Student: The target is UPF0235 protein A2W19_06265, from an unclassified Spirochaetota bacterium.

Its sequence: MPTKTVLEITVSPKSSRQRIAVGDDNSVKAYLTAPPVEGKANAELVGLISKILKIPKSRIRIISGEKNKKKRLQFAGVTREELLSKFKTQPSRYERPG

The starting antibody Fv, numbered sequentially along each chain: VH: EVKLLESGPGLVQPSQTLSLTCTVSGFSLTDYPVSWVRQPPGKGLEWIAAIYHDGVAVYNSALKSRLSINRDTSKSQVFLKMNSLQTEDTAIYFCTRNLGSNFFDYWGPGTMVTVSS VL: DIQMTQSPPSLSASLGDKVTITCQASQDIYKLLAWYQQKPGKAPRQLIRYASKLALGTPSRFSGSGSGRDFSFSISNVASEDIASYYCLQDLYSDTFGAGTKLEIK

Backbone model:
């Protein structure tokens, strides 16, 4: 088991509510409410994932694509299978009041 | 002020189990991961294990079968156990605080462990 | 696992020289590489993180560069306090140090 897992996540900003979806090919999309400016979408992404995984933000890091819709995230102490399973079984909505 | 301090047995015999303690102050173990890094005399650094602030443990894959890392957050202590010691496990053992990826910002002074009959 | 090849294993420099140490990763690690200095008898100290960003308190004569698989660390205007061993550290899937470079001043 690796100590860290890397997963590509495609971000769709300016959505009506925040959520994460996993496609049939195991592609991952994150729908975020924040505009794509000055790291606000990145902070919302990390916060949403932290909530879904129930792990601290310090175990989640954006390692590439900080300014792109396609981002690579690093997750400490969790497997790819665990990540995908938790993303597929999450509650239907998450809201982030400003 | 952030501090980390290692303590251990000094001299141990082959096949025995090493028990090390890292006592931390100036921060909570529920806020920061702590790692163990070792250094054989005259040789380089080797990361061996970490415990994350939520209690999840991770290990160097080459050593994993012999390692156990645990903590007591109320006593601000992290514990490392290594089974089946051999002479090549002789090293200075450091504990260090992880602040984000590949950033070990505070280190203990290290404790020497000698494995010899 | 990711292998880190650090070179040279040792080097000797005169005061005021520029020295360069390299690390090569066995696969793409993006910019997830740090450089540590370890003076004799002391714990390591981080000098550079994310390949090129100076850690707090690192003198500007230290520099790092690279991404992907190939990384360099340089000291310009080498001083006597730079006598140390230097290690790269990658942090993509696991933490792996390079084998180290011992710097001596002649």
């Amino acid at each position: 088991m690796p100590t860290k897992t890397v997963l590509e996540i495609t971000v769709s900003p300016k959505s009506s509510r925040q959520r994460i979806a996993v496609g049939d090919d195991n592609s991952v999309k994150a729908y975020l409410t924040a505009p794509p400016v000055e790291g606000k979408a990145n902070a919302e992404l990390v916060g949403l994932i932290s909530k879904i995984l129930k792990i601290p933000k310090s175990r989640i890091r954006i390692i590439s694509g900080e300014k792109n819709k396609k981002k690579r995230l690093q997750f400490a102490g969790v497997t790819r299978e665990e990540l995908l399973s938790k993303f597929k079984t999450q509650p239907s909505r998450y809201e982030r009041p400003g | 002020e952030v501090k980390l301090l290692e303590s251990g047995p000094g001299l141990v015999q082959p096949s025995q189990t090493l028990s090390l303690t890292c006592t931390v102050s100036g921060f909570s173990l529920t806020d920061y991961p702590v790692s163990w890094v070792r250094q054989p005399p005259g040789k380089g650094l080797e990361w061996i294990a970490a415990i994350y602030h939520d209690g999840v443990a991770v290990y160097n894959s080459a050593l994993k079968s012999r390692l156990s890392i645990n903590r007591d957050t109320s006593k601000s202590q992290v514990f490392l156990k290594m089974n089946s010691l051999q002479t090549e496990d002789t090293a200075i053992y450091f504990c260090t605080r992880n602040l984000g990826s590949n950033f070990f910002d505070y280190w203990g002074p290290g404790t020497m462990v000698t494995v010899s009959s | 696992d990711i292998q880190m090849t650090q070179s040279p294993p040792s080097l000797s420099a005169s005061l005021g020289d520029k020295v360069t140490i390299t690390c090569q990763a066995s696969q793409d690690i993006y910019k997830l590489l740090a450089w540590y200095q370890q003076k004799p008898g002391k714990a390591p100290r981080q000098l550079i993180r994310y390949a090129s960003k100076l850690a707090l308190g690192t003198p500007s004569r230290f520099s790092g560069s690279g991404s992907g698989r190939d990384f360099s660390f340089s000291i310009s205007n080498v001083a006597s306090e730079d006598i140390a061993s230097y290690y790269c550290l990658q942090d993509l899937y696991s933490d792996t140090f390079g084998a180290g470079t011992k710097l001596e001043i002649k």

Tutor: All the structures and binding changes we discuss are computed predictions, not experimental observations.

Student: Classify the predicted effect on binding of light-chain Y to E at position 93: increased, decreased or unchanged?

Tutor: Decreased. In the starting design, our baseline, Y93 in CDR-L3 makes backbone hydrogen bonds with the target's T3 and K4 and rests against its V6. The mutant cannot be placed reliably on the target, so its contacts are unknown. Glutamate has the same backbone atoms, but a charged side chain is probably a poor neighbour for a nonpolar valine.

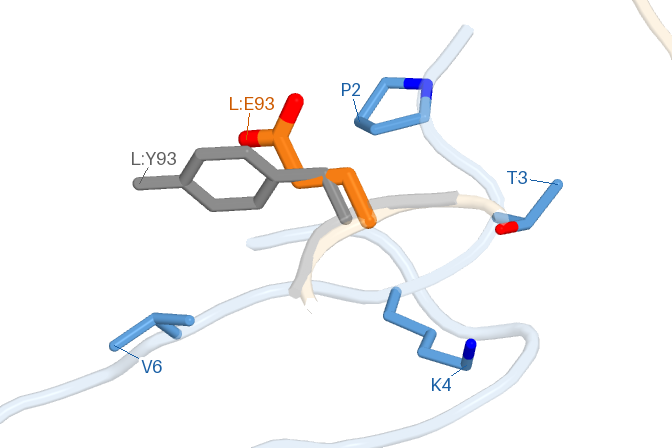
Light-chain Y to E at position 93 beside target P2, T3, K4 and V6, with the old side chain gray, the new one orange and the target's residues blue. These views use one predicted model apiece and draw its polar contacts as dashes; the text counts only contacts that most of the models share.

Student: What happens to binding with heavy-chain H to Y at position 53?

Tutor: It is predicted to drop sharply. H53 in CDR-H2 lies against the target's P56 and hydrogen-bonds to S58 in the adjoining helix. No dependable arrangement emerges for the mutant. Tyrosine is longer, so it may crowd this spot and carry its polar group past the serine.

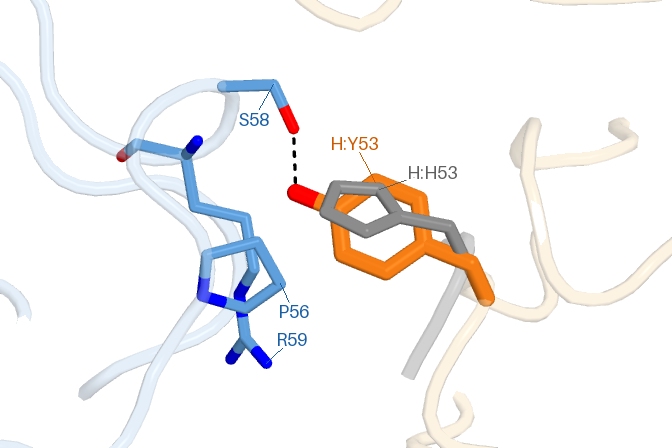
Heavy-chain H to Y at position 53, with target P56, S58 and R59.

Student: Statement: heavy-chain Y to R at position 52 would impair recognition of the target. True?

Tutor: True, recognition is predicted to suffer badly. Y52, also in CDR-H2, presses against the target's R59 and A76, and the model finds no convincing fit once it is replaced. An aromatic ring makes a good surface for an arginine to lie on. This mutation removes the ring and probably sets two positive charges side by side.

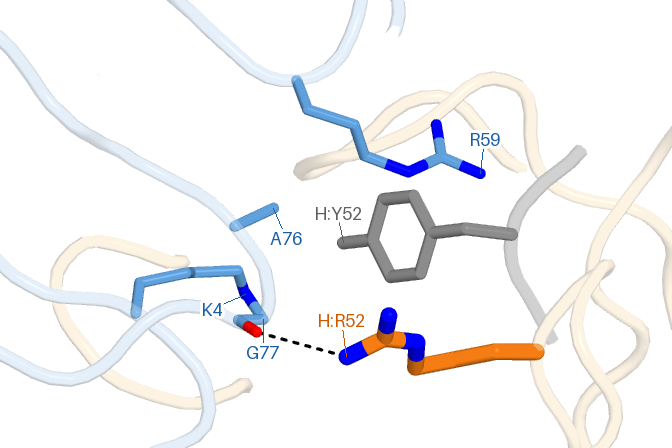
Heavy-chain Y to R at position 52, with target K4, R59, A76 and G77.

Student: Can you tell me how binding shifts, if at all, with light-chain D to F at position 91?

Tutor: It shifts downward in the prediction. D91 in CDR-L3 sits against the target's K4, forms a salt bridge with it, and makes a backbone hydrogen bond to the target's Q74. The mutant's placement is uncertain, but phenylalanine cannot form a salt bridge, and it likely brings unwelcome bulk to a charged patch.

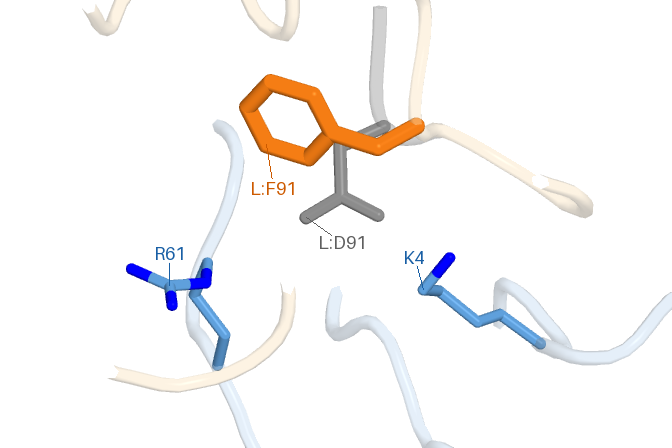
Light-chain D to F at position 91, with target K4 and R61.

Student: What's the verdict on light-chain Y to H at position 30?

Tutor: Unfavourable, with weaker predicted binding. Y30 in CDR-L1 covers the target's strand residues I63, S64 and R72, and hydrogen-bonds to R72. The mutant's contacts can't be read with confidence. Histidine is also aromatic, but it may be too short to both cover the isoleucine and reach the arginine.

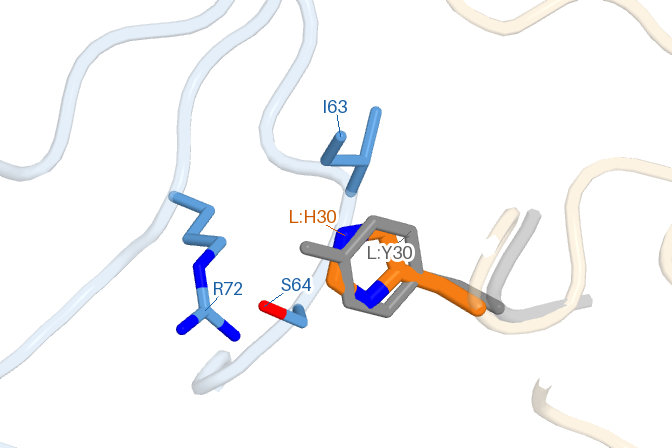
Light-chain Y to H at position 30, with target I63, S64 and R72.

Student: How would you classify the effect on binding of light-chain Y to W at position 93?

Tutor: Greatly decreased, according to the model, which again settles on no reliable complex. Tryptophan keeps the aromatic character that glutamate lacks, so a ring alone doesn't seem to be enough. I infer that tyrosine's size and shape let it meet the target's V6 while the backbone stays paired with T3 and K4.

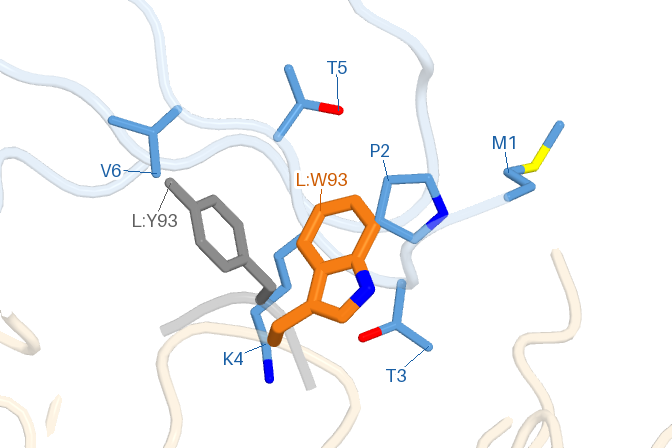
Light-chain Y to W at position 93, with the mutant laid onto the baseline's pose and target M1, P2, T3, K4, T5 and V6 drawn.

Student: What happens to binding with light-chain S to L at position 94?

Tutor: It is expected to fall steeply. S94 only grazes the target's T3 and K4, and the mutant has no trustworthy placement, so the contacts don't explain a loss this large. Perhaps leucine crowds the site or distorts CDR-L3 between Y93 and D95, the latter forming a salt bridge with the target's K4.

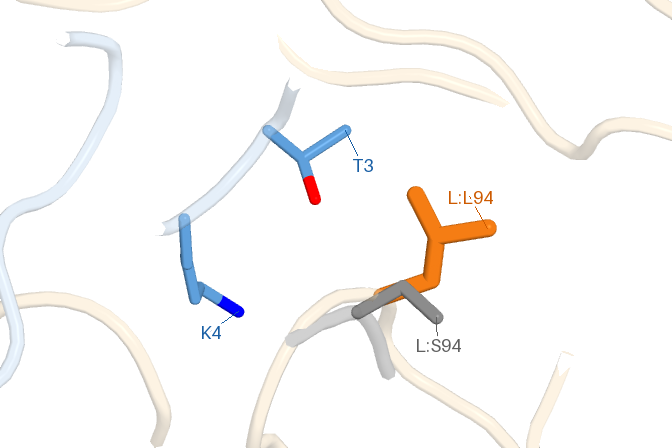
Light-chain S to L at position 94, with target T3 and K4.

Student: Statement: heavy-chain H to N at position 53 would impair recognition of the target. True?

Tutor: Not true; recognition is predicted to improve greatly, and this mutant becomes the baseline. Like histidine, N53 touches the target's P56 and hydrogen-bonds to S58. The differences lie elsewhere: heavy-chain P33 and Y52 now rest against S58, and light-chain D91 gains a backbone hydrogen bond to the target's K4, while light-chain L92 loses touch with its V6. Given the tyrosine result, a compact polar side chain may be what lets the neighbouring residues settle against the helix.

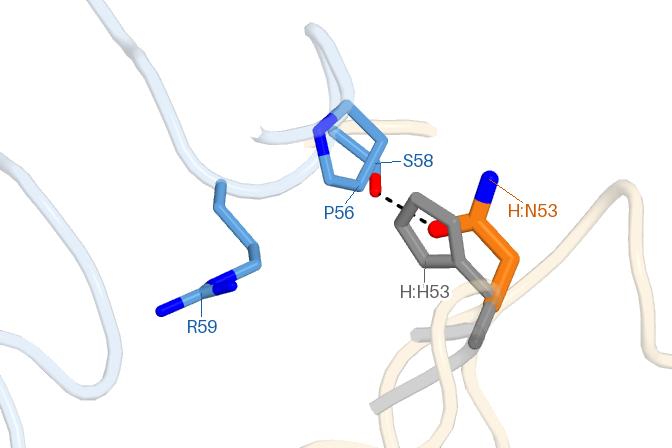
Heavy-chain H to N at position 53, with target P56, S58 and R59.

Student: How does binding shift, if at all, with heavy-chain D to S at position 31?

Tutor: It hardly shifts in the prediction, so the baseline keeps D31. Neither residue at this CDR-H1 position makes a lasting contact with the target, which suggests the charge here contributes little.

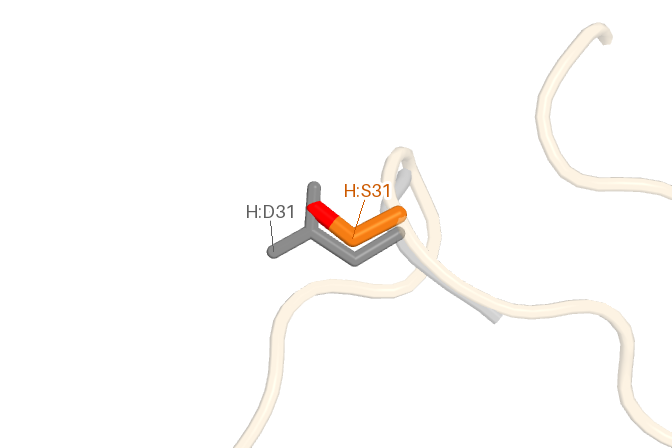
Heavy-chain D to S at position 31, with no target residue close enough to draw.

Student: What's the verdict on heavy-chain D to Y at position 54?

Tutor: Strongly unfavourable, with much weaker predicted binding. D54 in CDR-H2 touches the target's P56 and forms a salt bridge with R59. Tyrosine instead lies along the target's K54, I55 and P56 and hydrogen-bonds to the K54 backbone. Light-chain Y30 picks up contact with the target's S64, but heavy-chain P33 and Y52 leave S58, and heavy-chain W47 leaves T3. The new contacts apparently cannot make up for the lost charge pair and the disturbed fit.

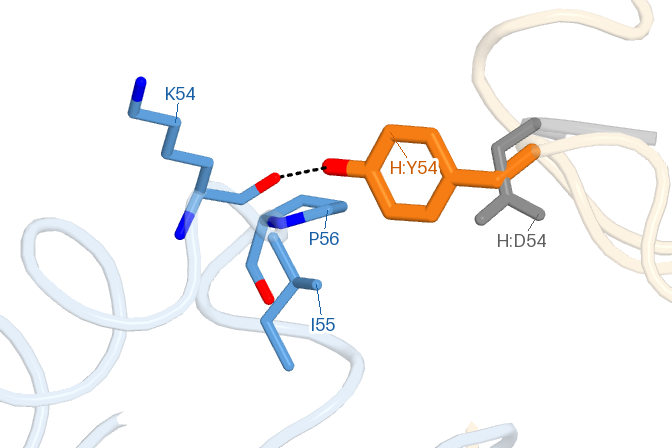
Heavy-chain D to Y at position 54, with the baseline binder laid onto the mutant's pose and target K54, I55 and P56 drawn.

Student: Classify the effect on binding of light-chain D to H at position 91.

Tutor: Greatly decreased, by prediction. In the current baseline, D91's salt bridge is with the target's R61, and its backbone hydrogen-bonds to the target's K4 and Q74. Histidine keeps the backbone bonds but loses the salt bridge. Light-chain L92 also regains the target's V6, and heavy-chain Y52 loses S58. Taken with the phenylalanine mutant, this points to a need for a small, negative side chain among these basic residues.

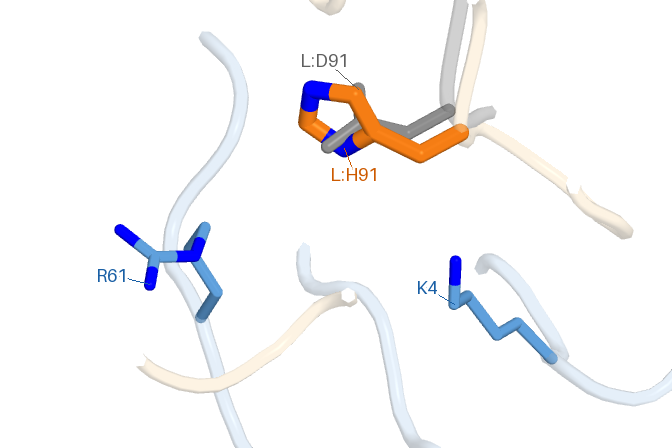
Light-chain D to H at position 91, with target K4 and R61.

Student: What happens to binding with heavy-chain F to S at position 103?

Tutor: It likely stays put, the model says, and F103 is kept. Although it belongs to CDR-H3, it has no consistent contact with the target, and neither does serine. That is probably why such a large change in size matters so little.

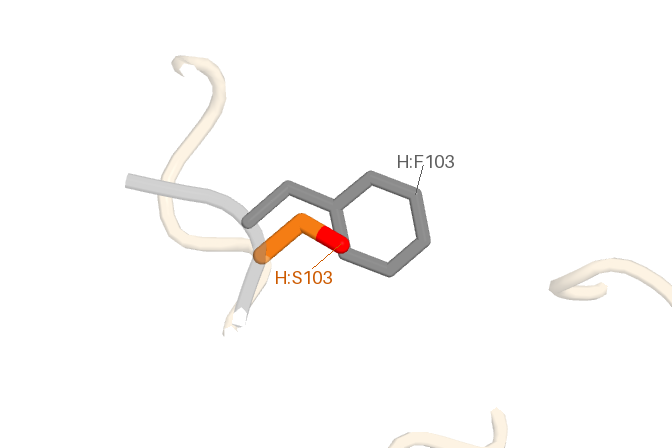
Heavy-chain F to S at position 103, with no target residue near enough to show.

Student: Statement: heavy-chain P to D at position 33 would impair recognition of the target. True?

Tutor: Not true; predicted recognition improves, and this mutant is the new baseline, carrying N53 with it. P33 in CDR-H1 rests on the target's S58, whereas D33 has no persistent target contact, so its own contacts don't explain the gain. Heavy-chain L99 now meets S58 as heavy-chain Y52 lets go of it, light-chain Y30 touches the target's S64, and light-chain L92 touches its V6. Removing the rigid proline may let the loops reseat, or the negative charge may suit this basic surface from a distance.

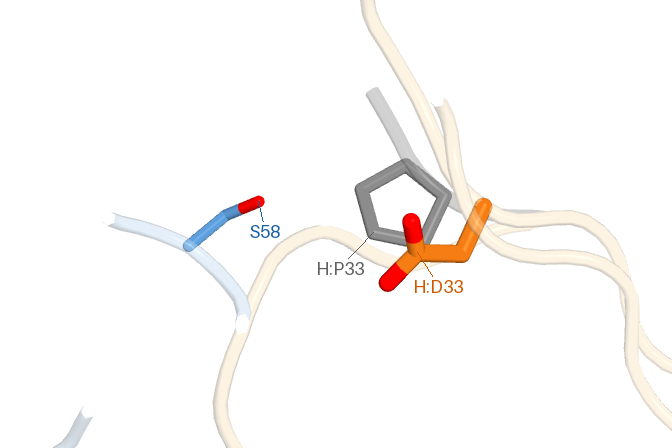
Heavy-chain P to D at position 33, with target S58.

Student: On this baseline, can you tell me how binding shifts, if at all, with heavy-chain D to S at position 31?

Tutor: It shows no real shift in the model, and D31 stays. Even with an aspartate now at heavy-chain position 33, neither side chain at 31 steadily engages the target.

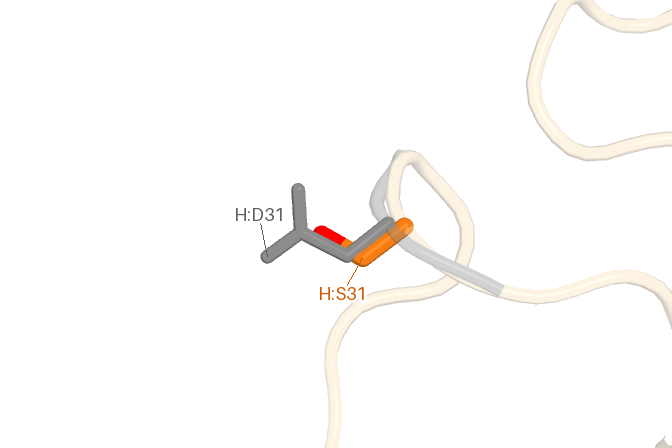
Heavy-chain D to S at position 31, with no target residue within drawing range.

Student: What's the verdict on heavy-chain F to S at position 103 in this background?

Tutor: Neutral. Predicted binding is about the same, so F103 remains. As before, neither residue holds a contact with the target, so there seems to be little at the interface to gain or lose.

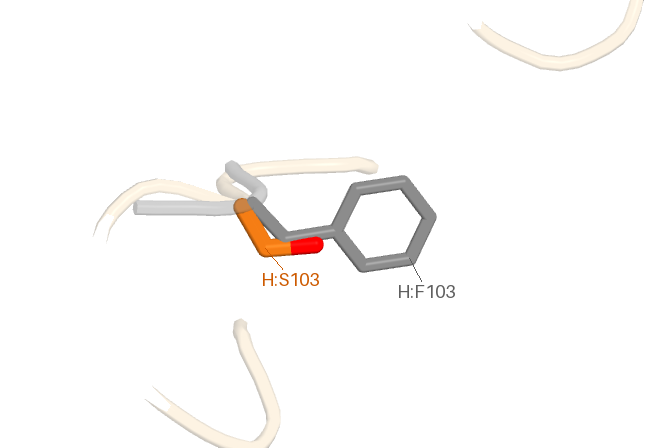
Heavy-chain F to S at position 103, with no target residue close enough to appear.

Student: Classify the effect on binding of heavy-chain L to I at position 99.

Tutor: Essentially unchanged in the prediction, and the baseline keeps L99. This CDR-H3 residue leans on the target's S58, and isoleucine does the same. The two are nonpolar and equal in size, and the contact seems indifferent to where the side chain branches.

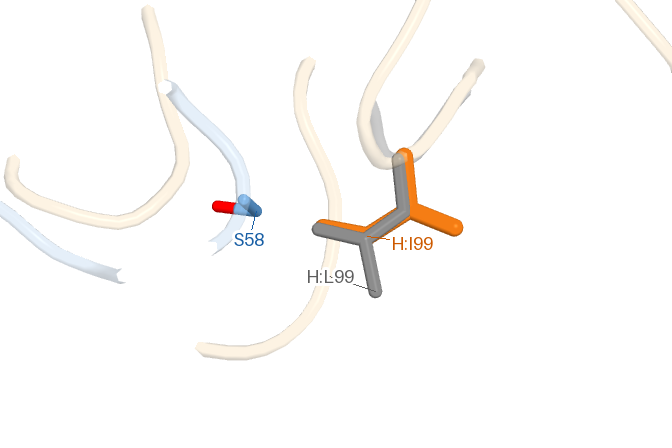
Heavy-chain L to I at position 99, with target S58.

Student: Which design is best overall?

Tutor: The one with two heavy-chain mutations, H to N at position 53 and P to D at position 33. It is predicted to bind far better than the starting design, and its interface is modelled with confidence.

Its sequence: VH: EVKLLESGPGLVQPSQTLSLTCTVSGFSLTDYDVSWVRQPPGKGLEWIAAIYNDGVAVYNSALKSRLSINRDTSKSQVFLKMNSLQTEDTAIYFCTRNLGSNFFDYWGPGTMVTVSS VL: DIQMTQSPPSLSASLGDKVTITCQASQDIYKLLAWYQQKPGKAPRQLIRYASKLALGTPSRFSGSGSGRDFSFSISNVASEDIASYYCLQDLYSDTFGAGTKLEIK

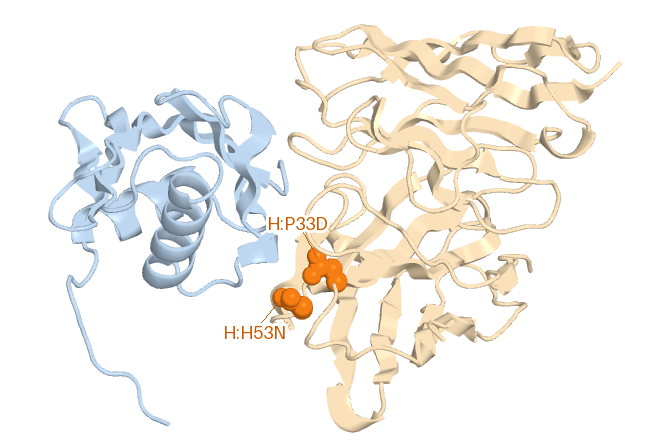
The whole final complex, with the target pale blue, the binder pale orange and the side chains that differ from the start as orange spheres.

Student: What does this target want from a binder?

Tutor: The predictions favour acidic and aromatic side chains placed against its basic residues. Heavy-chain D54 pairs with the target's R59, light-chain D91 with R61, and light-chain D95 with K4. Tyrosines serve at heavy-chain 52 against R59 and A76, and at light-chain 30 across I63, S64 and R72. The target's N-terminal stretch pairs with the backbone of light-chain Y93, which also covers V6.

Around the target's S58, the predictions favour a compact hydrogen-bonding asparagine at heavy-chain 53, aspartate over proline at heavy-chain 33, and either leucine or isoleucine at heavy-chain 99. Heavy-chain 31 and 103 tolerate serine. Heavy-chain W47 and V58 on the target's T3, V56 on R59 and S101 on R61 complete the modelled interface, along with light-chain L32 on I63 and L92 on V6 and Q74, though none of these is varied here.

The predictions disfavour trading the aspartates at heavy-chain 54 or light-chain 91 for rings, putting a positive charge at heavy-chain 52, shortening light-chain Y30 or giving light-chain 93 a negative charge. They also disfavour extra bulk at heavy-chain 53 and light-chain 93 and 94, even where the original residue makes only glancing contact.